Designing a minibinder against RimP

An isoleucine in a short helix stood out at this site on ribosome maturation factor RimP from Porphyromonadaceae: the starting binder approached it with both its helix and its sheet. Beside it ran an exposed target strand. All structures and binding effects described here came from computation rather than measurement.

Target sequence: MISKAEIEQIVETYLASDPCLFLVEVTVDSQNRITVTIDSDSSVDISICVALSKHIESCLDRDIEDFELEVGSAGISSPIVSLRQWQKYIDKPVEILLKTGVKEEGRLLFVDSASICLEVVRRIKPEGSKRKKDVPTEVQLALDDIKRACYKVEM

Starting binder sequence: QIEYRSGPFRARFDEENGILYLSYKTEKGHTVTLDYEVPPGLTEEEILEIIRKAKEEFEELWREQ

Predicted starting complex, target first:
Amino acid sequence: MISKAEIEQIVETYLASDPCLFLVEVTVDSQNRITVTIDSDSSVDISICVALSKHIESCLDRDIEDFELEVGSAGISSPIVSLRQWQKYIDKPVEILLKTGVKEEGRLLFVDSASICLEVVRRIKPEGSKRKKDVPTEVQLALDDIKRACYKVEM
Amino acid sequence: QIEYRSGPFRARFDEENGILYLSYKTEKGHTVTLDYEVPPGLTEEEILEIIRKAKEEFEELWREQ
Repeated sequence: MISKAEIEQIVETYLASDPCLFLVEVTVDSQNRITVTIDSDSSVDISICVALSKHIESCLDRDIEDFELEVGSAGISSPIVSLRQWQKYIDKPVEILLKTGVKEEGRLLFVDSASICLEVVRRIKPEGSKRKKDVPTEVQLALDDIKRACYKVEM
Repeated sequence: QIEYRSGPFRARFDEENGILYLSYKTEKGHTVTLDYEVPPGLTEEEILEIIRKAKEEFEELWREQ
């Protein structure tokens, strides 16, 4: 029986030689369908994913137990859930859905174990002005209040 | 959207968001998936060229056993 922990150890040992790569998730279902998701501080390319797939295959024995293997990157459309994923999006636009249902969108300024700080541009009419202006405002959000977060692609 | 499929290889380009989705599934039960952001302003021909190069890279990497 192929276990999730077994695959996690294989992948983590393999990725240890490259400090920019990290494991995001491993799943193994009752039919031995293995899914491995990795991410990078910079980018994950085709050669990295193929090499990892071949490595995992070499550590397993299909004569003992058959399996299907999917290896992939988290991608830029994936939810941001770990601190290390958050850190790669500092200075980048992110979209936040709070557990209250409120949406926030802005540039990620800072993240720690408990919270994030966004720069949100608000259109405000300053005192004494005839016209509204776009004013950058810092908004601090607790990670526990966030339902979903993702990078916002500019297009 | 541009969508391309050739044997074990599939690509889909999301024009609205500029994201290219790639997958390659071998008969041996390996699947590799990726997505990434494509530079803005590329023509359809330039996108198709990126897709073709990705397909060639997958094919070379699996052959280089």

The binder's fourth strand paired with target Leu69, Val71 and Ser73 through backbone hydrogen bonds, while its helix lay against target Ile46, Val50 and Lys54. Each mutant was built from the running best, initially this design, and compared with it. All substitutions were in the binder.

Mutant 1. Together, p.Glu37Phe and p.Trp62Phe made predicted binding no different. The ring at binder position 37 kept target Ile76 and added Lys92 and Tyr151. In the binder helix, Phe62 kept target Val50 but gave up Ser53 and Lys54. The gain and loss may have offset each other.

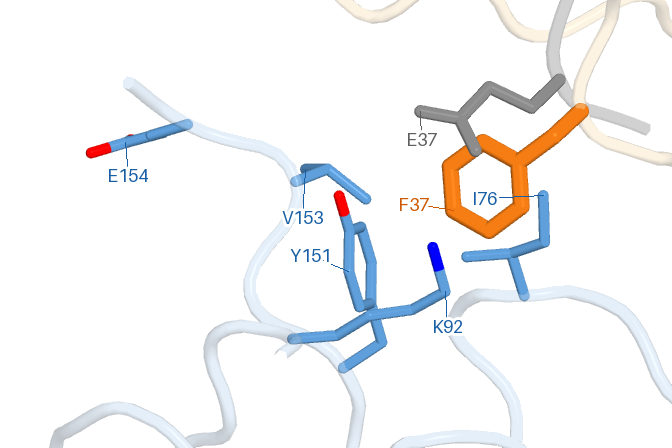
The p.Glu37Phe site with target Ile76, Lys92 and Tyr151; close-ups show old side chains gray, new ones orange and target residues blue. Here and below, any dashes link polar atoms that lie close in one sampled model; the description keeps to bonds found in a majority of the models.

Mutant 2. Had the binder taken on p.Thr33Ser and p.Glu64Asp, the expected result would have been no change in binding. Serine preserved the strand's backbone bonds to target Val71 and Ser73, which need no particular side chain, and hydrogen-bonded to target Glu70. Binder loop position 64 lost only a glancing contact with target Lys54.

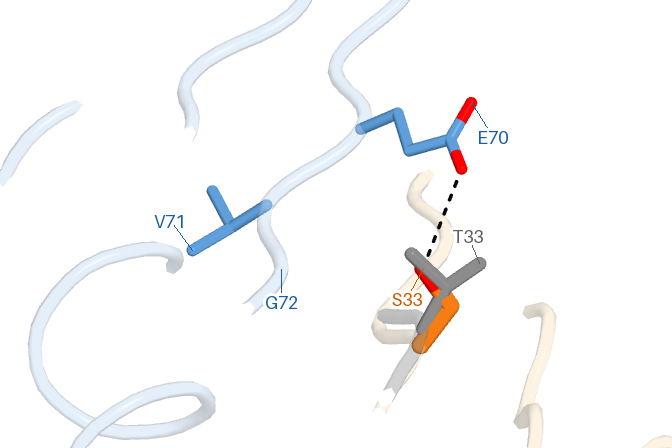
Substitution p.Thr33Ser beside target Glu70, Val71 and Gly72.

Mutant 3. The p.Glu15Tyr and p.Asn17Arg variant showed no change in predicted affinity. Both positions lay in a binder loop at the rim of the interface. Tyr15 found no stable partner, and Arg17, like the asparagine, merely brushed target Val153 and Met155.

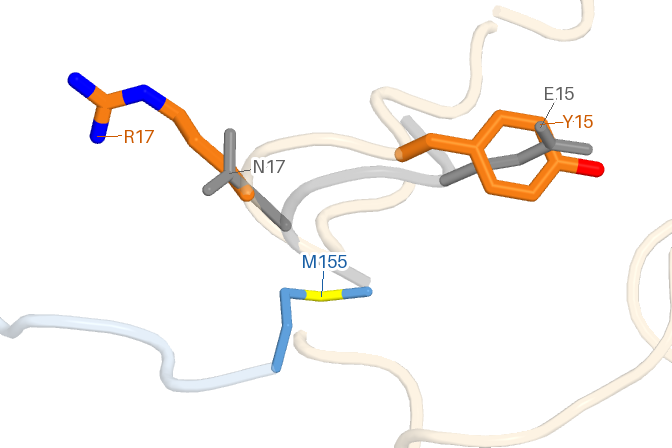
Substitutions p.Asn17Arg and p.Glu15Tyr with target Met155.

Mutant 4. After p.Asn17Leu and p.Glu37Gln, the modelled binder held the target about as tightly as the running best. Binder Leu17 stayed peripheral. Binder Gln37 remained against target Ile76 and added a hydrogen bond to the target Glu154 backbone. Such bonds often yield little, because they replace bonds to water.

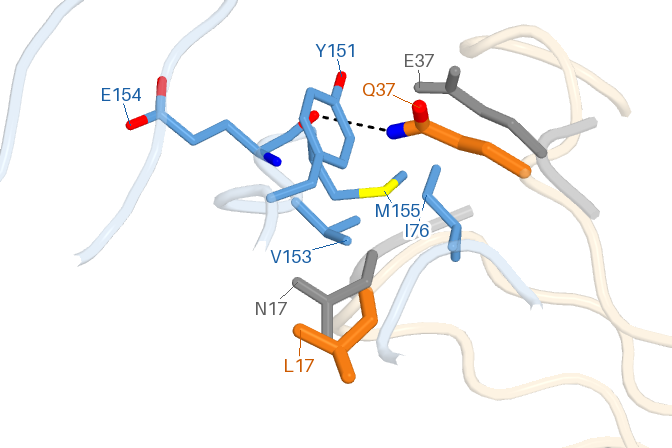
Substitutions p.Glu37Gln and p.Asn17Leu with target Ile76, Val153, Glu154 and Met155.

Mutant 5. Combining p.Ile19Met and p.Ala54Arg made predicted binding much weaker. In the binder's third strand, Ile19 had touched target Ile76 and Val153; flexible methionine kept only Ile76. Binder Arg54 brought a long, charged side chain against hydrophobic target Ile46, and binder Asp35 lost its bond to the target Ile76 backbone. Either substitution could have been responsible.

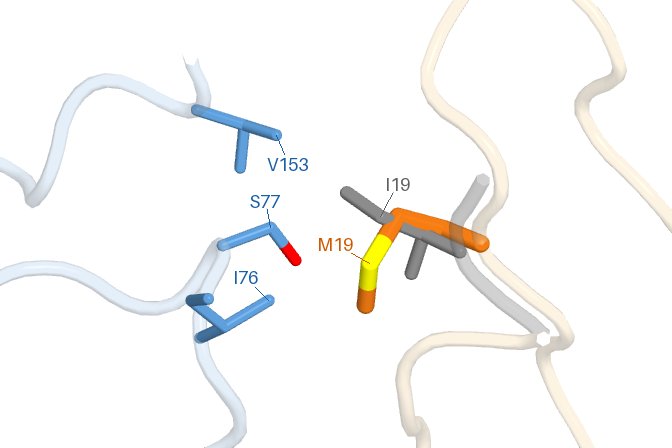
Substitution p.Ile19Met near target Ile76, Ser77 and Val153.

Mutant 6. With p.Gly18Arg and p.Trp62Phe, the expected result was an improvement in binding. Binder Arg18 had no lasting target contact, while Phe62 rested on target Val50 and Lys54. Binder Lys28 gained a salt bridge to target Glu57 and His30 settled against target Phe67 and Leu69, though Gly29 lost its backbone bond to Leu69. Phe62 had brought no net gain in mutant 1, so credit remained uncertain. Both substitutions were carried forward.

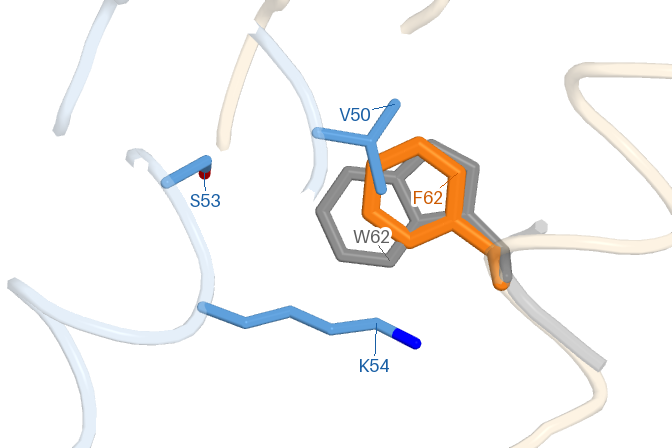
Substitution p.Trp62Phe beside target Val50, Ser53 and Lys54.

Mutant 7. The variant carrying p.Asn17Asp and p.Leu34Tyr showed a loss in predicted affinity. From the pairing strand, binder Leu34 had packed against target Asp45, Ile46 and Cys49. Tyrosine reached target Val44 and bonded to its backbone but left Cys49, suggesting a poorer fit. Binder Asp17 lost its faint contacts, and the Lys28 salt bridge disappeared.

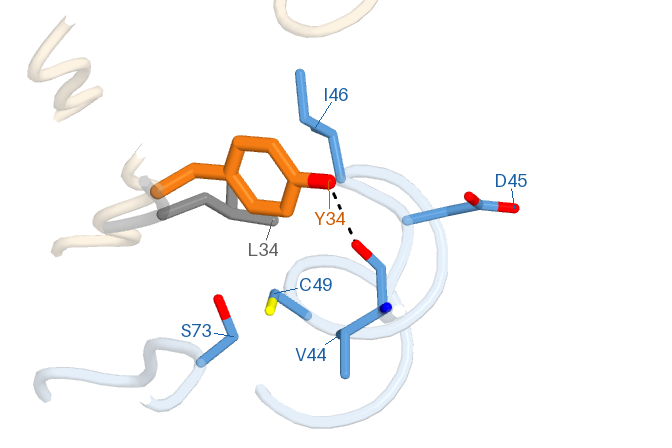
Substitution p.Leu34Tyr among target Val44, Asp45, Ile46 and Cys49.

Mutant 8. After p.Thr31Glu and p.Asp35Ser, the binder was predicted to hold on about as tightly as the running best, but in a different pose. Binder Glu31 only grazed target Glu68 and Leu69. Binder Ser35 left the target's Gly75 to Ser77 loop and took over the backbone bonds to Val71 and Ser73, suggesting that the strand had slid by two residues.

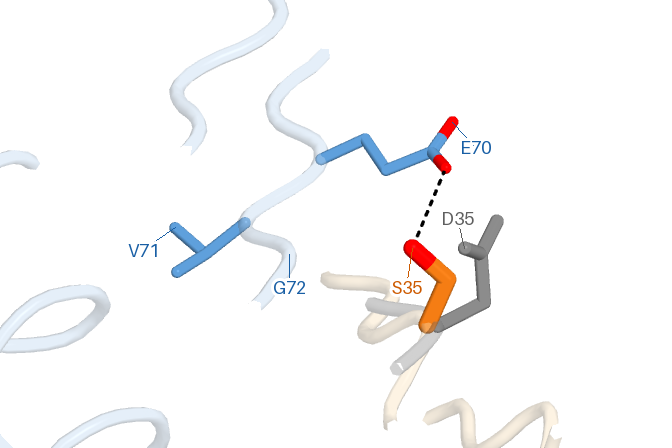
Substitution p.Asp35Ser with target Glu70, Val71 and Gly72, the old binder overlaid on the new pose.

Mutant 9. Introducing p.Lys28Arg and p.Thr33Val left computed binding no different. Binder Arg28 preserved the salt bridge to target Glu57. Valine, shaped like threonine and well suited to strands, kept the packing on target Glu70 and the backbone pairing, so the hydroxyl seemed dispensable.

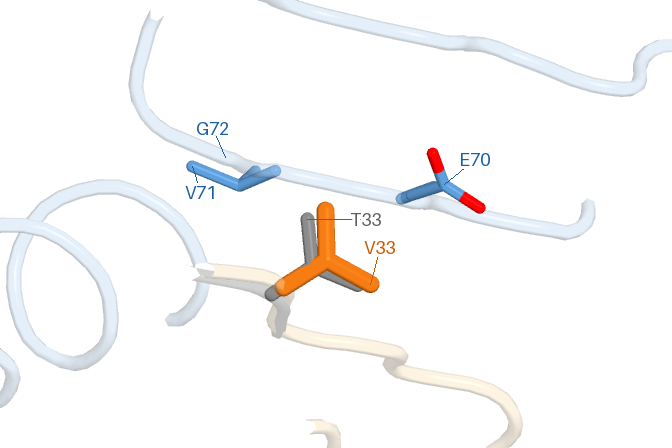
Substitution p.Thr33Val beside target Glu70, Val71 and Gly72.

Mutant 10. Had the binder adopted p.Asp35Glu and p.Ala54Phe, the predicted result would have been a loss of binding. Binder Glu35 kept its contacts and added a bond to the target Ser77 backbone, while Phe54 scarcely touched target Ile46. Elsewhere, binder Glu57 approached the like-charged target Asp45, the Lys28 salt bridge broke, and His30 left target Phe67 and Leu69. These indirect changes may have mattered more.

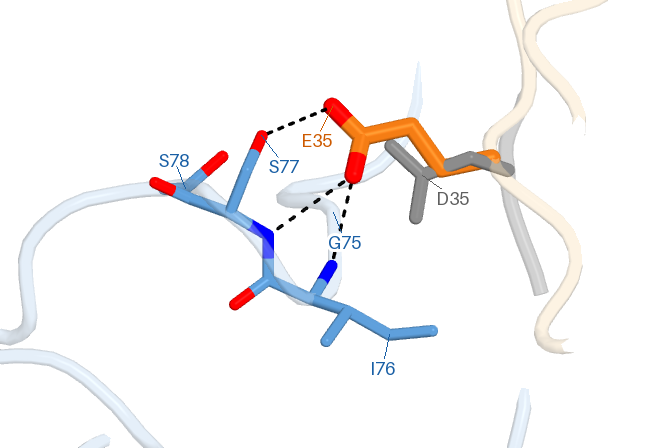
Substitution p.Asp35Glu along target Gly75, Ile76 and Ser77.

Mutant 11. Against the target, the p.Glu16Phe and p.Leu34Tyr variant lost predicted affinity. Binder Phe16 gained packing on target Met155, but Tyr34 again traded target Cys49 for Val44. Its neighbors, binder Thr33 and Asp35, lost bonds to the backbone of target Ser73 and Ile76. A second loss with a different partner substitution implicated the tyrosine.

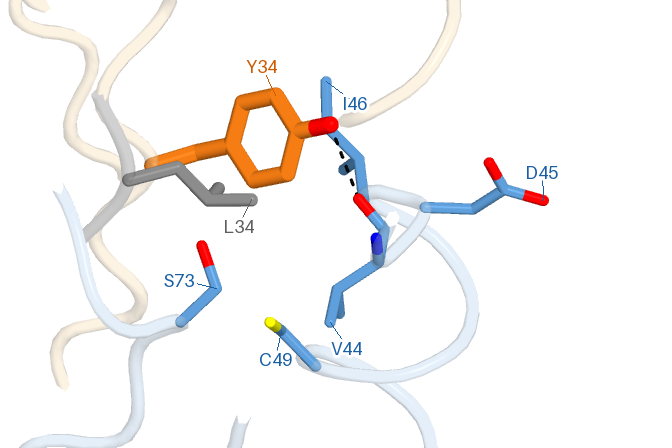
Substitution p.Leu34Tyr with target Val44, Ile46, Cys49 and Ser73.

Mutant 12. After p.Lys28Ser and p.Leu61Ile, the modelled binder held on far more loosely than the running best. Binder Ser28 replaced the salt bridge to target Glu57 with a hydrogen bond. Ile61 kept target Ile46 and Ser47 but lost Val50 and Lys54, while binder Phe58 left Val50 and Leu34 left Cys49. Isoleucine branches near the backbone and may have unseated the helix, though its effect was not isolated.

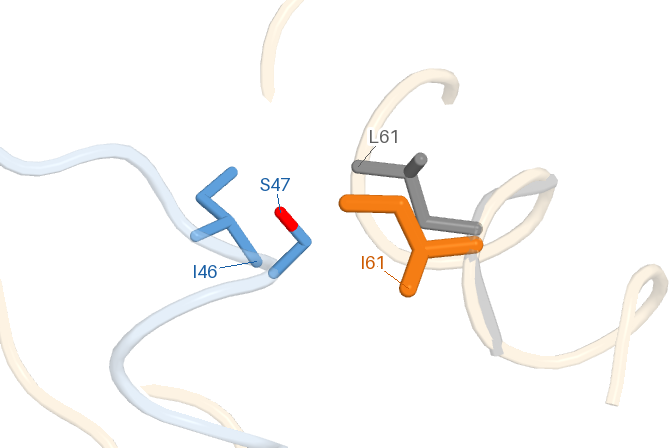
Substitution p.Leu61Ile with target Ile46 and Ser47, the old binder overlaid on the new pose.

Mutant 13. The pair p.Leu34His and p.Glu57Asn made predicted binding much weaker. Like tyrosine, histidine at binder position 34 missed target Cys49, and binder Asp35 lost its bond to the target Ile76 backbone. The shorter Asn57 in the binder helix hardly reached target Ile46. Both substitutions thus thinned the packing around the target helix.

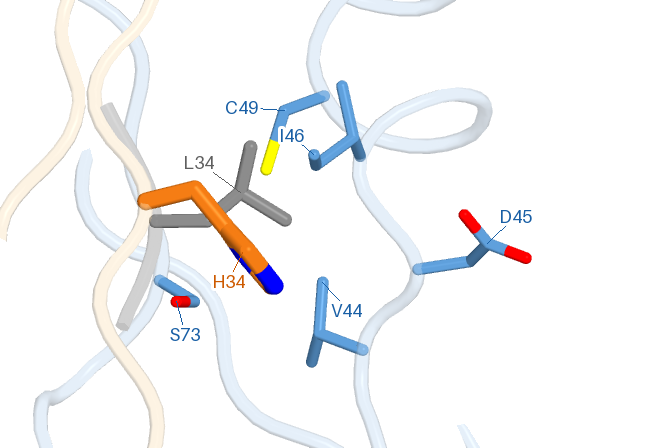
Substitution p.Leu34His among target Asp45, Ile46 and Cys49.

Mutant 14. With p.Asn17Arg and p.His30Ile, the computed result was an improvement in binding. Binder Ile30 gave up histidine's hydrogen bonds to target Glu57 and Arg62 and its Phe67 contact, but still packed on Glu57 and Leu69. Binder Gly29 regained its backbone bond to target Leu69, although the Lys28 salt bridge went. Because Arg17 stayed peripheral, the hydrophobic, strand-favoring isoleucine seemed the likelier cause. Both substitutions joined the running best.

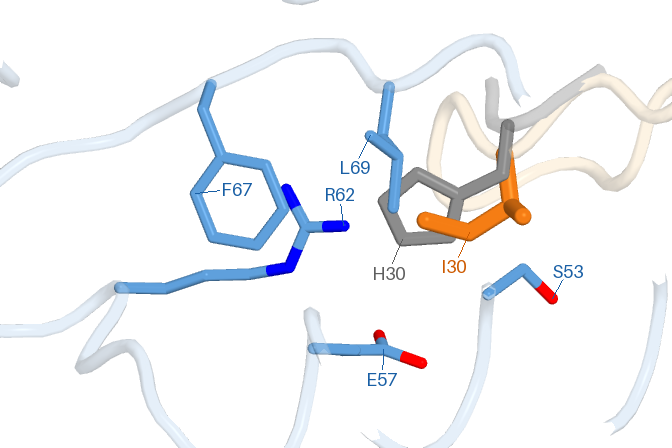
Substitution p.His30Ile with target Glu57, Arg62, Phe67 and Leu69.

Mutant 15. The p.Arg17Trp and p.Glu57Arg variant showed no change in predicted affinity. Binder Trp17 packed on target Val153 and Met155 without evident benefit. Binder Arg57 lay against target Ile46 as glutamate had, suggesting that reach mattered more than charge there.

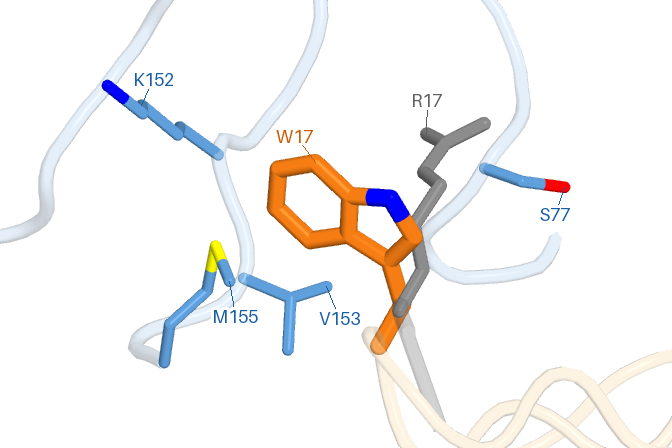
Substitution p.Arg17Trp near target Val153 and Met155.

Mutant 16. After p.Arg17Leu and p.Gln65Thr, the binder was expected to hold on about as tightly as the running best. Binder Leu17 just skimmed target Val153, and the terminal position 65 made no stable contact before or after. Neither appeared to support the interface.

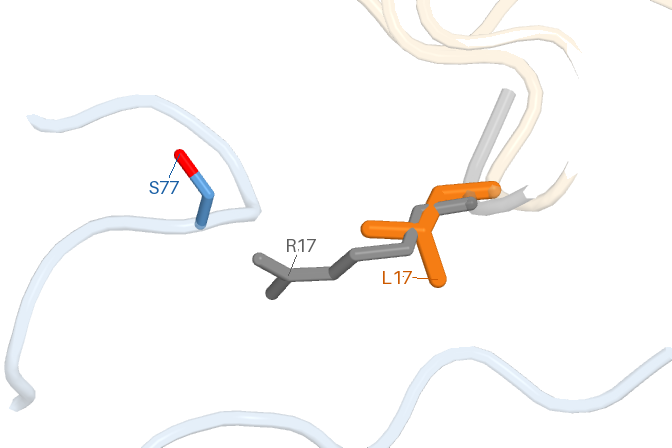
Substitution p.Arg17Leu with target Ser77.

Mutant 17. Together, p.Glu37Leu and p.Ile51Met made modelled binding no different. Binder Leu37 only brushed target Ile76 and Val153, loosening a contact that had already tolerated varied chemistry. Position 51 in the binder helix stayed out of contact.

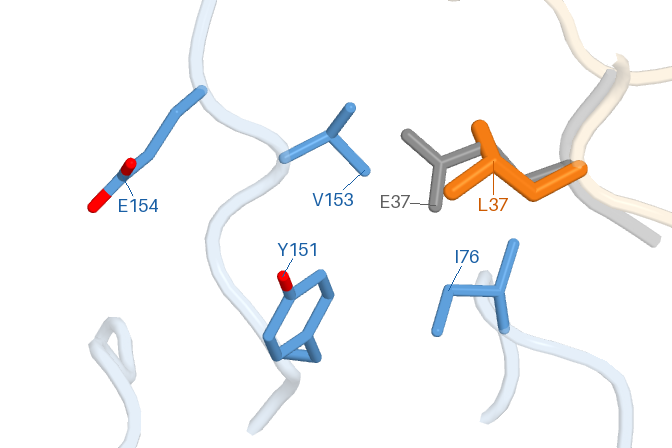
Substitution p.Glu37Leu near target Ile76 and Val153.

Mutant 18. Had the binder taken on p.Leu22Pro and p.Ile30Leu, the predicted result would have been a loss of binding. Binder Leu30 kept target Glu57 and Leu69. Pro22 lost only a faint touch on target Ile46, but proline lacks a backbone NH and may have distorted the binder's sheet. Consistent with that, binder Thr33 stopped packing on target Glu70 and Asp35 lost its bond to the target Ile76 backbone.

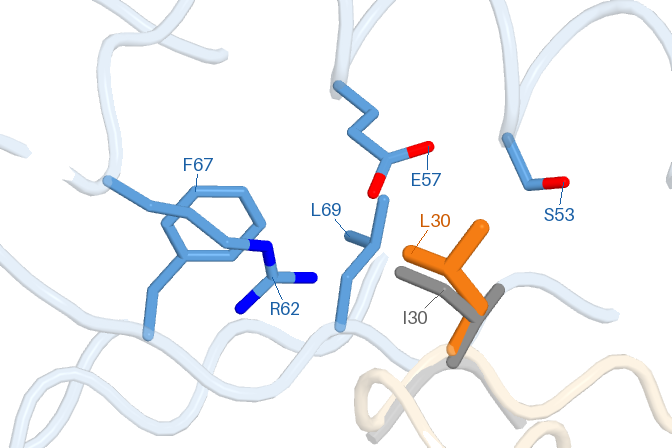
Substitution p.Ile30Leu with target Glu57 and Leu69.

Mutant 19. The variant with p.Asp35Asn and p.Leu61Ala showed no change in predicted affinity. Binder Asn35 kept the bond to the target Ile76 backbone but not to Ser77. Ala61 lost target Ile46 and Ser47 yet, unlike Ile61, retained Val50 and Lys54. Seating the helix there perhaps mattered more than side-chain size.

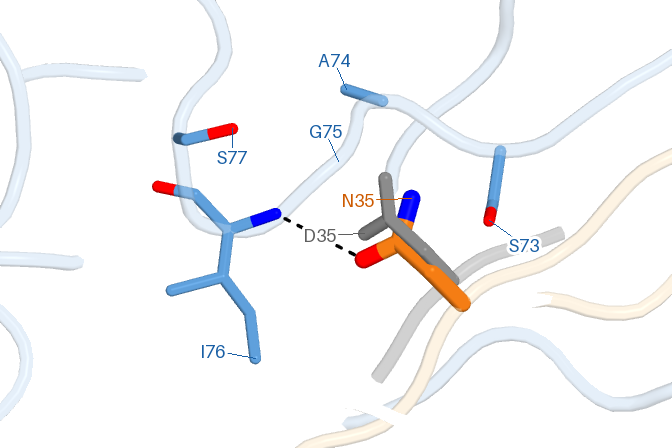
Substitution p.Asp35Asn along target Gly75, Ile76 and Ser77.

The best design overall was mutant 14, carrying p.Asn17Arg, p.Gly18Arg, p.His30Ile and p.Trp62Phe. It was predicted to bind better than the starting design, with a confidently modelled interface.

Final binder sequence: QIEYRSGPFRARFDEERRILYLSYKTEKGITVTLDYEVPPGLTEEEILEIIRKAKEEFEELFREQ

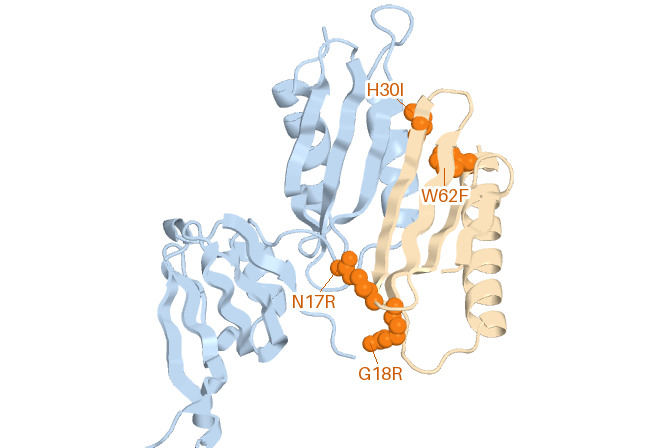
The final complex, with the target pale blue, the binder pale orange and side chains differing from the start as orange spheres.

The predictions favored a binder strand paired with target Leu69, Val71 and Ser73, with hydrophobic side chains facing the target helix. In the best design these were Ile30 against target Glu57 and Leu69, Val32 against Cys49 and Val50, and Leu34 against Ile46 and Cys49. Binder position 33 accepted threonine, serine or valine, and aspartate or asparagine at 35 held the target Ile76 backbone. In the binder helix, the predictions favored a long side chain at 57, Phe58 over target Ile46 and Val50, leucine or alanine at 61, and Phe62 on Val50.

Although substitutions always came in pairs, the predictions argued most consistently against polar rings at binder position 34. Bulk at 54, methionine in place of Ile19, proline at 22 and isoleucine at 61 also accompanied predicted losses. Extra rim contacts from positions 17 and 37 brought no evident gain, so the predictions favored preserving the strand pairing and the close fit around target Ile46, Cys49 and Val50.